The target was the cytotoxic translational repressor of a bacterial toxin-antitoxin stability system.

Target sequence: MQYKLKFTDEAKEVLEILKINDEKKHKKVMKTLGFMEKNLRHASLKTHEYDSLKGPNKEKVFEAYVENNTPAAYRIFWYYGPDQYELTILTITPHP

Starting minibinder sequence: NMTAEELEKETLEAAEALLKEMEKARAEIYEYSIALFQQYLNIKNSLKLIKMQAEYGNKADKRQALKDAKQRKKLFKQVMKDLKKVKKAKAQ

In silico complex, binder last:
Amino acid sequence: MQYKLKFTDEAKEVLEILKINDEKKHKKVMKTLGFMEKNLRHASLKTHEYDSLKGPNKEKVFEAYVENNTPAAYRIFWYYGPDQYELTILTITPHP
Amino acid sequence: NMTAEELEKETLEAAEALLKEMEKARAEIYEYSIALFQQYLNIKNSLKLIKMQAEYGNKADKRQALKDAKQRKKLFKQVMKDLKKVKKAKAQ
């Protein structure tokens, strides 16, 4: 199943700054986004629902891992929609 | 011991106050250091998630959100300390 990725302004800003300042991290984030687009069930994503977060229309929010086994690794928070076969990338940030 | 309502209120107040303070420094951080601006964005964006966790989370989630908000304040203070160092170095 393939998905089209949509990005919030917040997520776009993070990607822009990473591209300028932290190319290695940017590449890892882009690789993860590629897995989400082509194979949302890829094991490295460790995709799971994040119950304490909701999207702007109370959508269920999910978390995907950018890096495994690293402290302060970046996470991607996303939800399904707004259209069929779309994912909206809500934000991209390290999580404690 | 704090109630869920008290945890939520205190977290939202702390996060909002910090976000307002951070906004005043945004342009200056960006002007002097892209690396510090990356850290700024991480703090800002995590505070938005912390607010949602305080609003929608259970009591344990709300307790964690308050702890995380306080930690973000410490992180922002460090960003400002590092900014002063960068500004001093460039003034020489």

All structures and binding outcomes here were predicted computationally, and none was measured in an experiment.

The first variant changed binder Leu49 to Ala and was predicted to bind far more loosely than the starting design, which remained the current lead. From the binder's second helix, Leu49 had rested against the target's Leu53, Phe77 and Thr91. With alanine, the binder could not be placed reliably on the target. A lone methyl group probably left this largely hydrophobic patch unfilled.

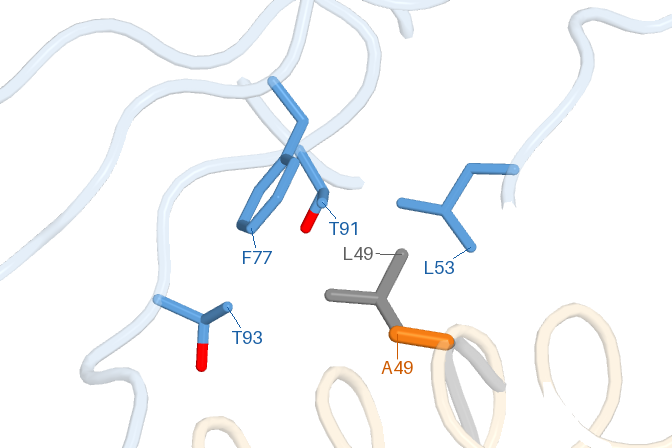
Binder Leu49 to Ala, laid onto the earlier pose near target Leu53, Phe77 and Thr91, with the old side chain in gray, the new one in orange and target residues in blue. Dashes in these pictures mark polar contacts in a single prediction; some don't hold up in repeat predictions, and the text doesn't count them.

Next to the current lead, the Met52 to Leu variant bound much worse in the prediction. One turn further along the same helix, Met52 had lain against Leu53 and Lys54 in a target loop. The variant had no dependable binding pose. Leucine is also hydrophobic, but it is shorter and branched, so methionine's reach and flexibility may have mattered.

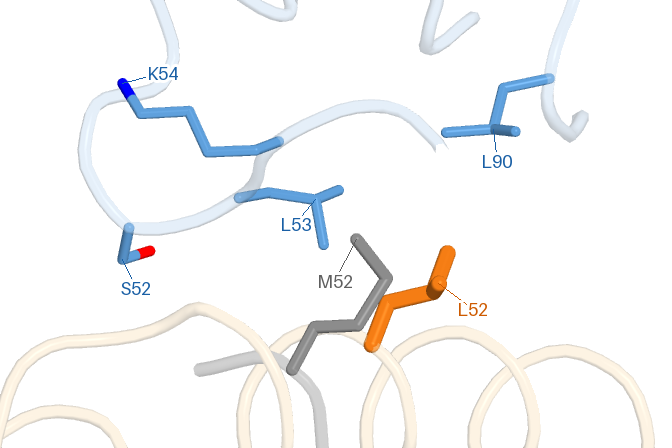
Binder Met52 to Leu, with target Ser52, Leu53 and Lys54.

Following the edit of Ile34 to Pro, predicted binding was sharply reduced. Ile34, early in the second helix, had touched the target's Asn21, and with proline the position of the binder became uncertain. Proline lacks the backbone NH used in helical hydrogen bonds, so it may have distorted the helix as well as removing that contact.

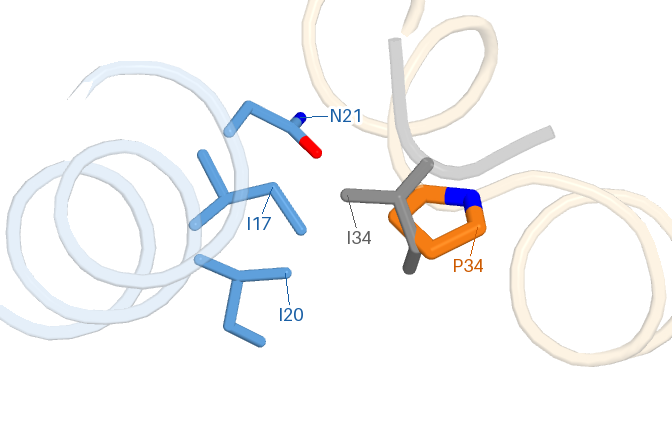
Binder Ile34 to Pro, with target Ile17, Ile20 and Asn21.

The Leu41 to His variant was expected to show much weaker binding than the current lead. Leu41, midway along the second helix, had sat against Glu13 and Ile17 on a target helix. No reliable complex emerged with histidine, whose flat, polar ring was probably a poor substitute for leucine's shape and hydrophobic surface.

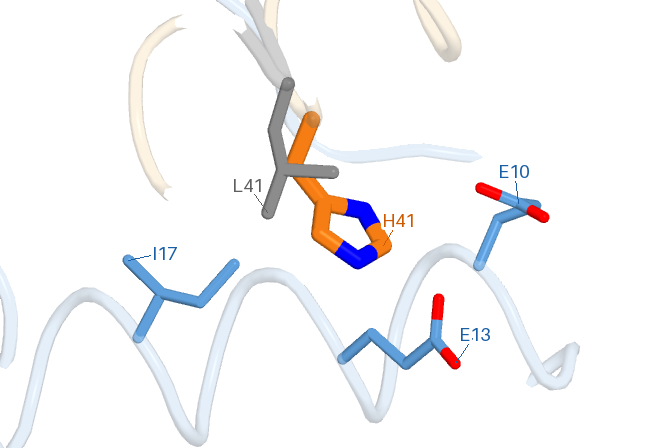
Binder Leu41 to His, with target Glu10, Glu13 and Ile17.

Changing Asp68 to Asn gave a binder predicted to be about as tight as the current lead, and the edit was not kept. On the binder's third helix, both the old and the new side chain only grazed Pro96, the target's last residue. The negative charge at this peripheral position appeared to matter little.

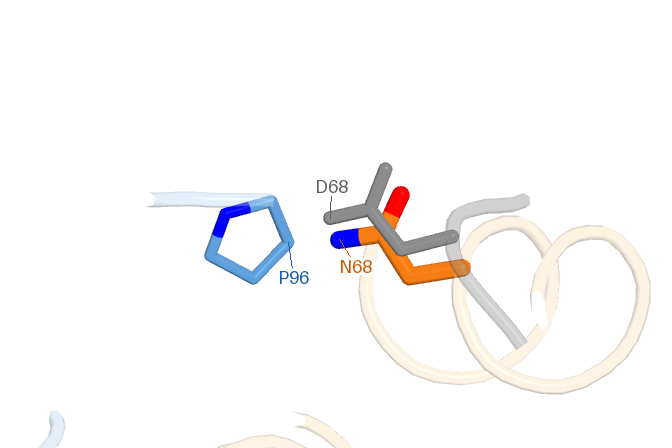
Binder Asp68 to Asn, with target Pro96.

Compared with the current lead, the Gly57 to Ile variant was modelled as binding far worse. Gly57, in the loop after the second helix, had only brushed the target's Ser52, yet the variant had no trustworthy pose. So faint a contact did not explain the result. Glycine can adopt backbone angles that isoleucine resists, and the turn may have depended on them.

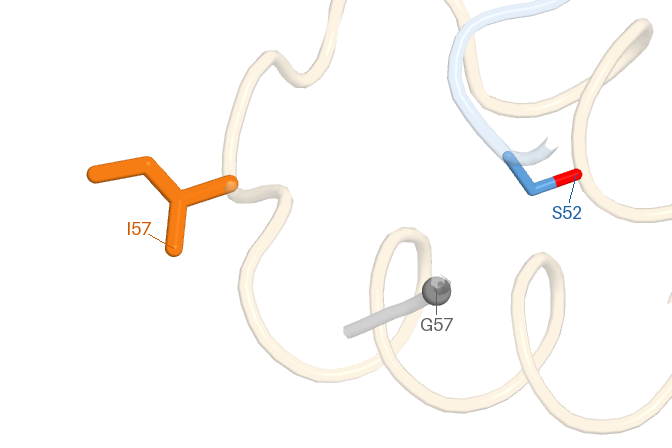
Binder Gly57 to Ile, laid onto the earlier pose, with target Ser52.

After Tyr56 was changed to Val, computed binding was reduced. At the end of the second helix, the tyrosine had leaned on the target's Lys54, whereas valine touched the target's Ser52 instead. An aromatic ring offers a broad face to a lysine's long side chain, and the small valine apparently could not make up for losing it.

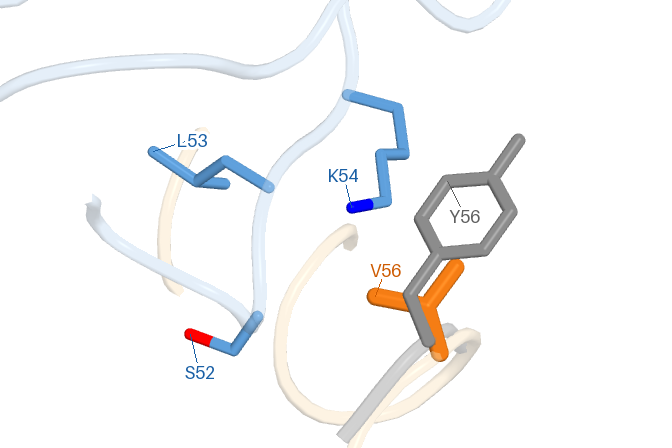
Binder Tyr56 to Val, with target Ser52, Leu53 and Lys54.

The Leu41 to Ile variant was predicted to bind much more weakly than the current lead. Leucine's fit against the target's Glu13 and Ile17 gave way to an uncertain pose. Isoleucine has the same size and similar hydrophobicity, but it branches closer to the backbone and favors helices less. Together with the histidine result, this suggested that the position needed leucine's particular shape.

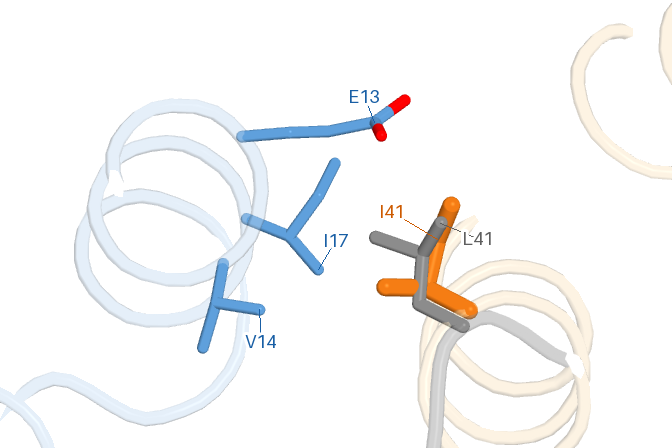
Binder Leu41 to Ile, with target Glu13, Val14 and Ile17.

Replacing Lys48 with Val produced a far looser binder than the current lead, according to the prediction. From the second helix, Lys48 had formed a salt bridge with the target's Glu10. The variant could not be docked with any certainty. Short and uncharged, valine had no means of pairing with the glutamate, which probably accounted for much of the loss.

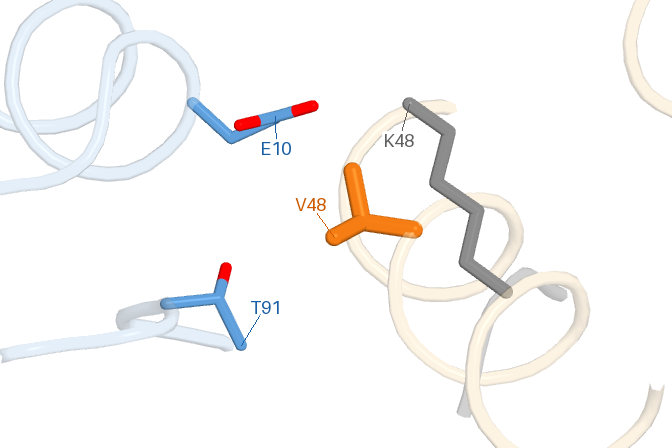
Binder Lys48 to Val, with target Glu10 and Thr91.

Next to the current lead, the Gln38 to Asn variant had much worse predicted binding. Gln38, also on the second helix, had nestled against the target's Ile17 and Leu18 while hydrogen bonding to its Asn21 and Tyr74. Asparagine yielded no dependable complex. It keeps the amide but is one carbon shorter, and probably could not reach the same partners.

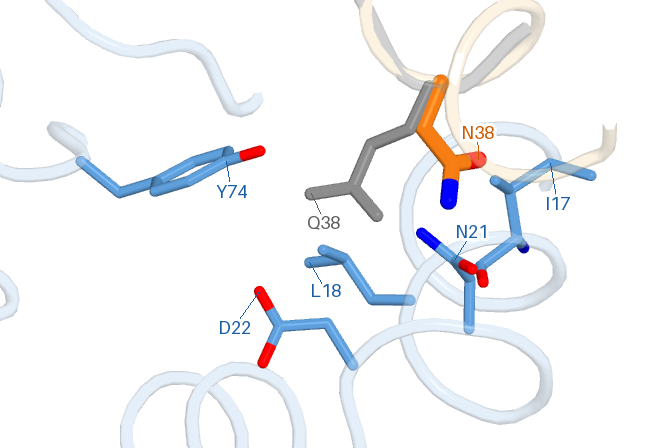
Binder Gln38 to Asn, laid onto the earlier pose, with target Ile17, Leu18, Asn21 and Tyr74.

Following the edit of Leu49 to Met, modelled binding fell steeply. Where leucine had met the target's Leu53, Phe77 and Thr91, methionine left the binding pose unresolved. As alanine had fared similarly, hydrophobic character alone seemed insufficient. The patch appeared to prefer leucine's compact, branched end to either a smaller group or a longer, flexible chain.

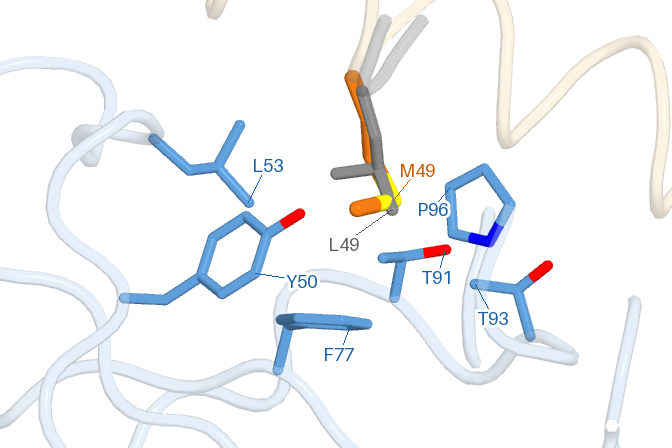
Binder Leu49 to Met, with target Leu53, Phe77 and Thr91.

The Phe37 to Asp variant was expected to bind far more weakly than the current lead. Phe37, on the second helix, had covered the target's Ile17, and with aspartate no reliable arrangement was found. The edit removed a large nonpolar ring and put a negative charge near the target's Glu13, both of which were likely to be unfavorable.

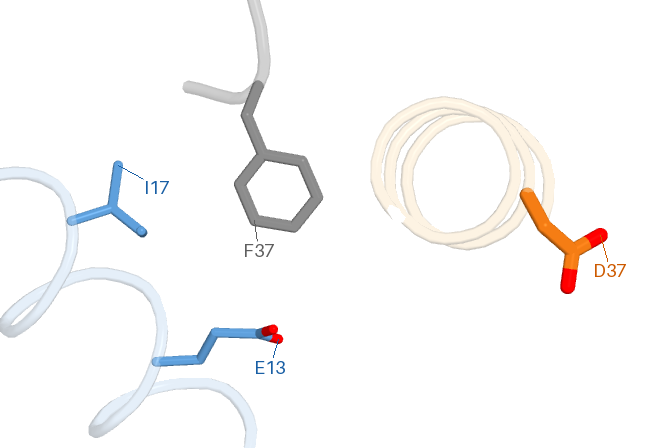
Binder Phe37 to Asp, laid onto the earlier pose, with target Glu13 and Ile17.

Changing Phe37 to Tyr gave a binder predicted to be tighter, and it became the current lead. Tyrosine kept the ring against the target's Ile17 and also touched and hydrogen bonded to the target's Glu13. Elsewhere, binder Asp61 came into contact with target Ser52, while binder Arg26 lost its salt bridge to Glu13. Unlike aspartate, tyrosine preserved the nonpolar cover and offered the glutamate a hydrogen bond donor, which plausibly explained the gain.

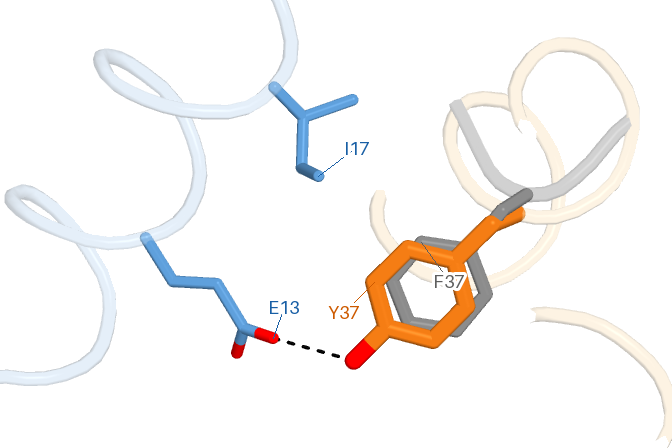
Binder Phe37 to Tyr, with target Glu13 and Ile17.

Next to the current lead, now carrying Tyr37, a repeat of Leu41 to His was predicted to bind much worse. Leucine had still been resting on the target's Glu13 and Ile17, and histidine again left the binder without a settled pose. The new hydrogen bond one turn away evidently did not relax the need for leucine.

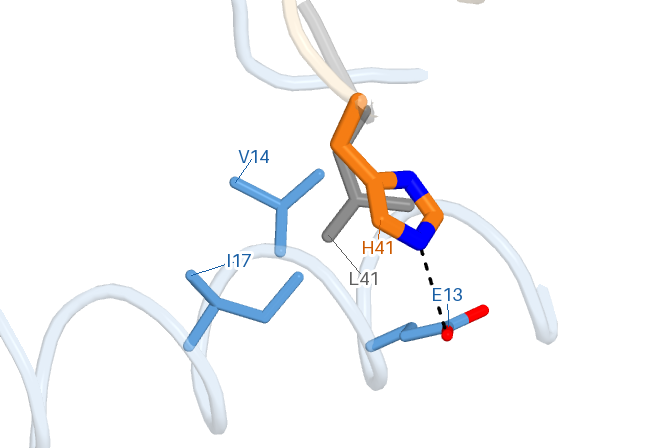
Binder Leu41 to His in the Tyr37 background, with target Glu13, Val14 and Ile17.

Following the edit of Arg72 to Gln, predicted binding was enhanced, and this variant took over as the current lead. From the third helix, arginine had pressed against the target's Pro96, which glutamine only skimmed. Meanwhile, binder Ser46 gained a hydrogen bond to Thr93 on a target strand. The local contact did not explain the improvement, but the smaller side chain may have let the second helix settle into making that bond.

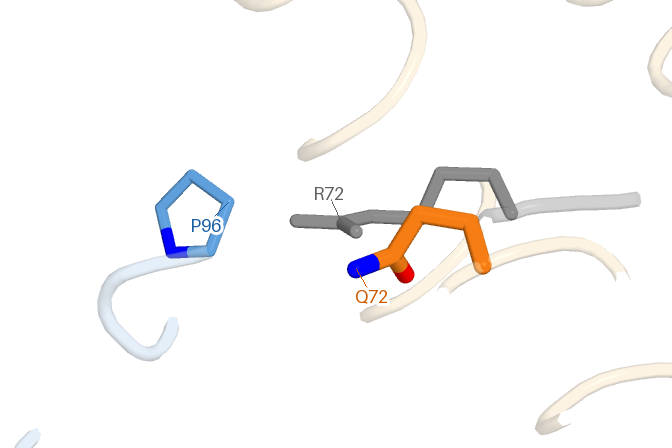
Binder Arg72 to Gln, with target Pro96.

The Met52 to Gln variant was expected to show weaker binding than the current lead. In that lead, methionine touched the target's Leu53. Glutamine kept this contact and added a hydrogen bond to the backbone of target Lys54, but binder Tyr56 shifted from Lys54 to target Ser52. The added bond apparently did not repay that shift and the loss of hydrophobic surface. With the leucine result, this pointed to a side chain both unbranched and nonpolar.

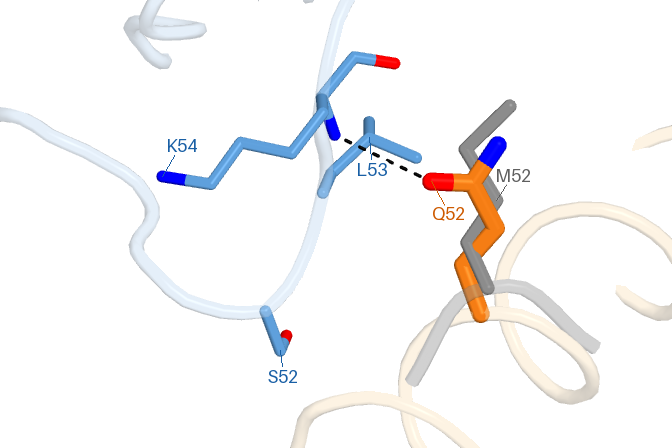
Binder Met52 to Gln, with target Ser52, Leu53 and Lys54.

Replacing Tyr56 with Arg made the binder far looser than the current lead in the prediction. Arginine lay against the target's Lys54 just as tyrosine had, while binder Tyr37 lost its close packing with target Glu13. A positive charge beside the target's Lys54 and Lys58 was probably repelled. Since valine had also been unfavorable, an uncharged aromatic ring seemed the best match for this loop.

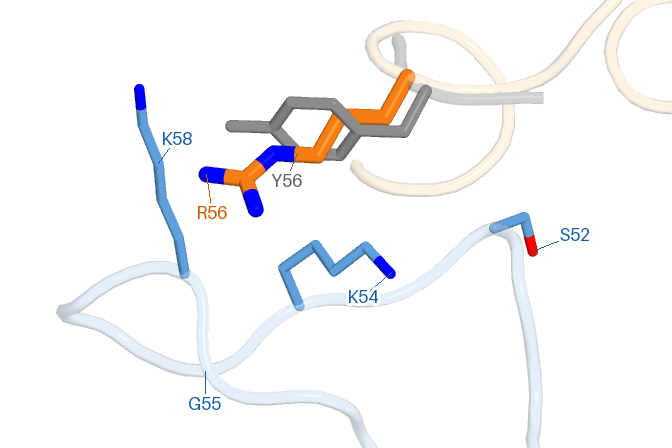
Binder Tyr56 to Arg, with target Ser52, Lys54 and Lys58.

Set against the current lead, the Gln38 to Phe variant was computed to bind much worse. Glutamine had combined nonpolar contact with the target's Ile17 and Leu18 and hydrogen bonds to its Asn21 and Tyr74. With phenylalanine, the pose was uncertain. The ring could not form those bonds and may have been too bulky, so this result and the asparagine one suggested that both the amide and its reach mattered.

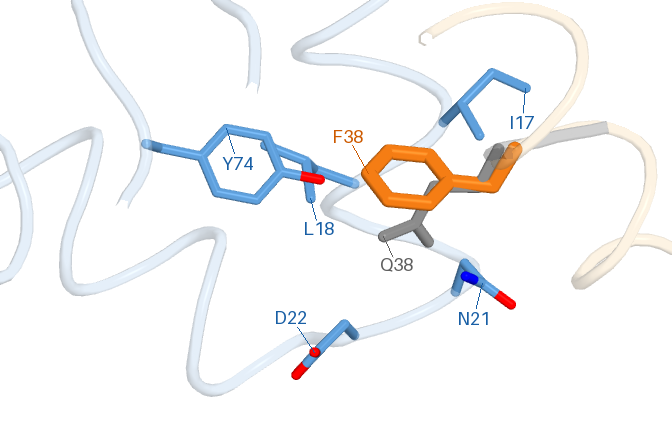
Binder Gln38 to Phe, with target Ile17, Leu18, Asn21 and Tyr74.

After Gln53 was changed to Phe, predicted binding was enhanced, and the variant became the current lead. Near the end of the second helix, glutamine had touched the target's Tyr50 and Ser52 and hydrogen bonded to Tyr50. Phenylalanine gave up that bond but kept both contacts and extended to the target's Leu53. Binder Tyr56 also gained contact with target Ser52, and binder Asp61 hydrogen bonded to the same serine. Broader nonpolar contact with the loop, helped by these adjustments, probably outweighed the lost bond.

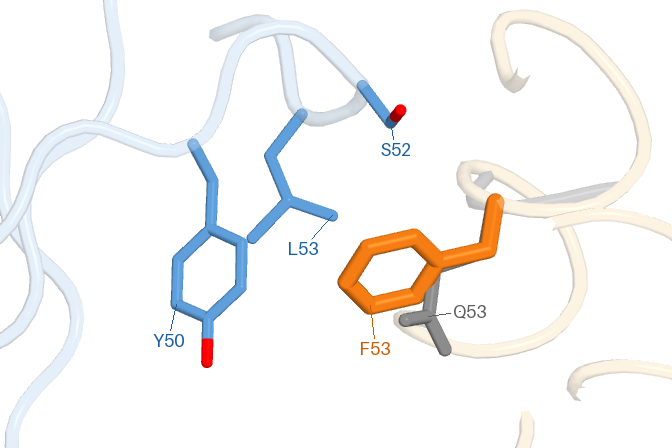
Binder Gln53 to Phe, with target Tyr50, Ser52 and Leu53.

That variant was the best design overall. It carried Phe37 to Tyr, Arg72 to Gln and Gln53 to Phe, and it was predicted to bind far better than the starting design, with a confidently modelled interface.

Final sequence: NMTAEELEKETLEAAEALLKEMEKARAEIYEYSIALYQQYLNIKNSLKLIKMFAEYGNKADKRQALKDAKQQKKLFKQVMKDLKKVKKAKAQ

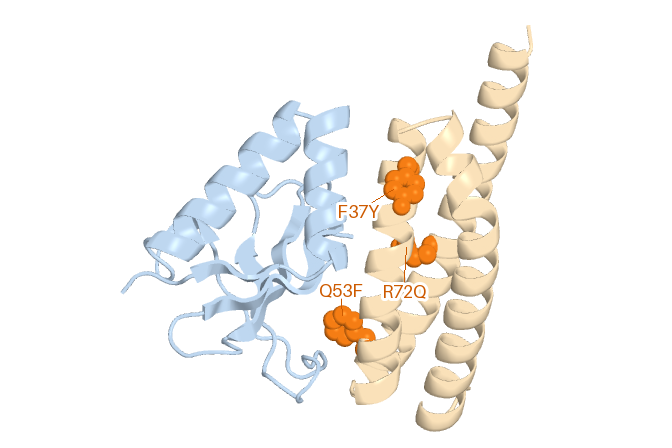
The whole final complex, with the target in pale blue, the binder in pale orange and the side chains that differ from the start as orange spheres.

The predictions favored an interface carried by the binder's second helix. Along the target's helical face, they favored a ring with a hydrogen bond donor at binder position 37, covering Ile17 and reaching Glu13, and leucine at 41 against the same target residues. They also favored a full-length glutamine at 38 for the target's Asn21, Asp22 and Tyr74, and a positively charged lysine at 48 for its Glu10. Binder Asn42 and Ser46 supplied hydrogen bonds to target Tyr74 and Thr93, though neither was varied.

Further along, the predictions favored nonpolar side chains of specific shapes around the target's Leu53: leucine at binder position 49, which also met target Phe77 and Thr91, methionine at 52 and phenylalanine at 53. They preferred tyrosine at 56, beside the target's Lys54 and Lys58. On the third helix, glutamine did better than arginine at 72, and aspartate and asparagine were about equal at 68.

The changes to avoid, by these predictions, were proline at binder position 34, a bulky replacement for Gly57, negative charge near the target's Glu13 and positive charge near its lysine-bearing loop. Even conservative swaps at binder positions 38, 41, 49 and 52 were strongly disfavored. The predicted gains at the main interface came from aromatic side chains that preserved an existing contact and reached a neighboring target residue.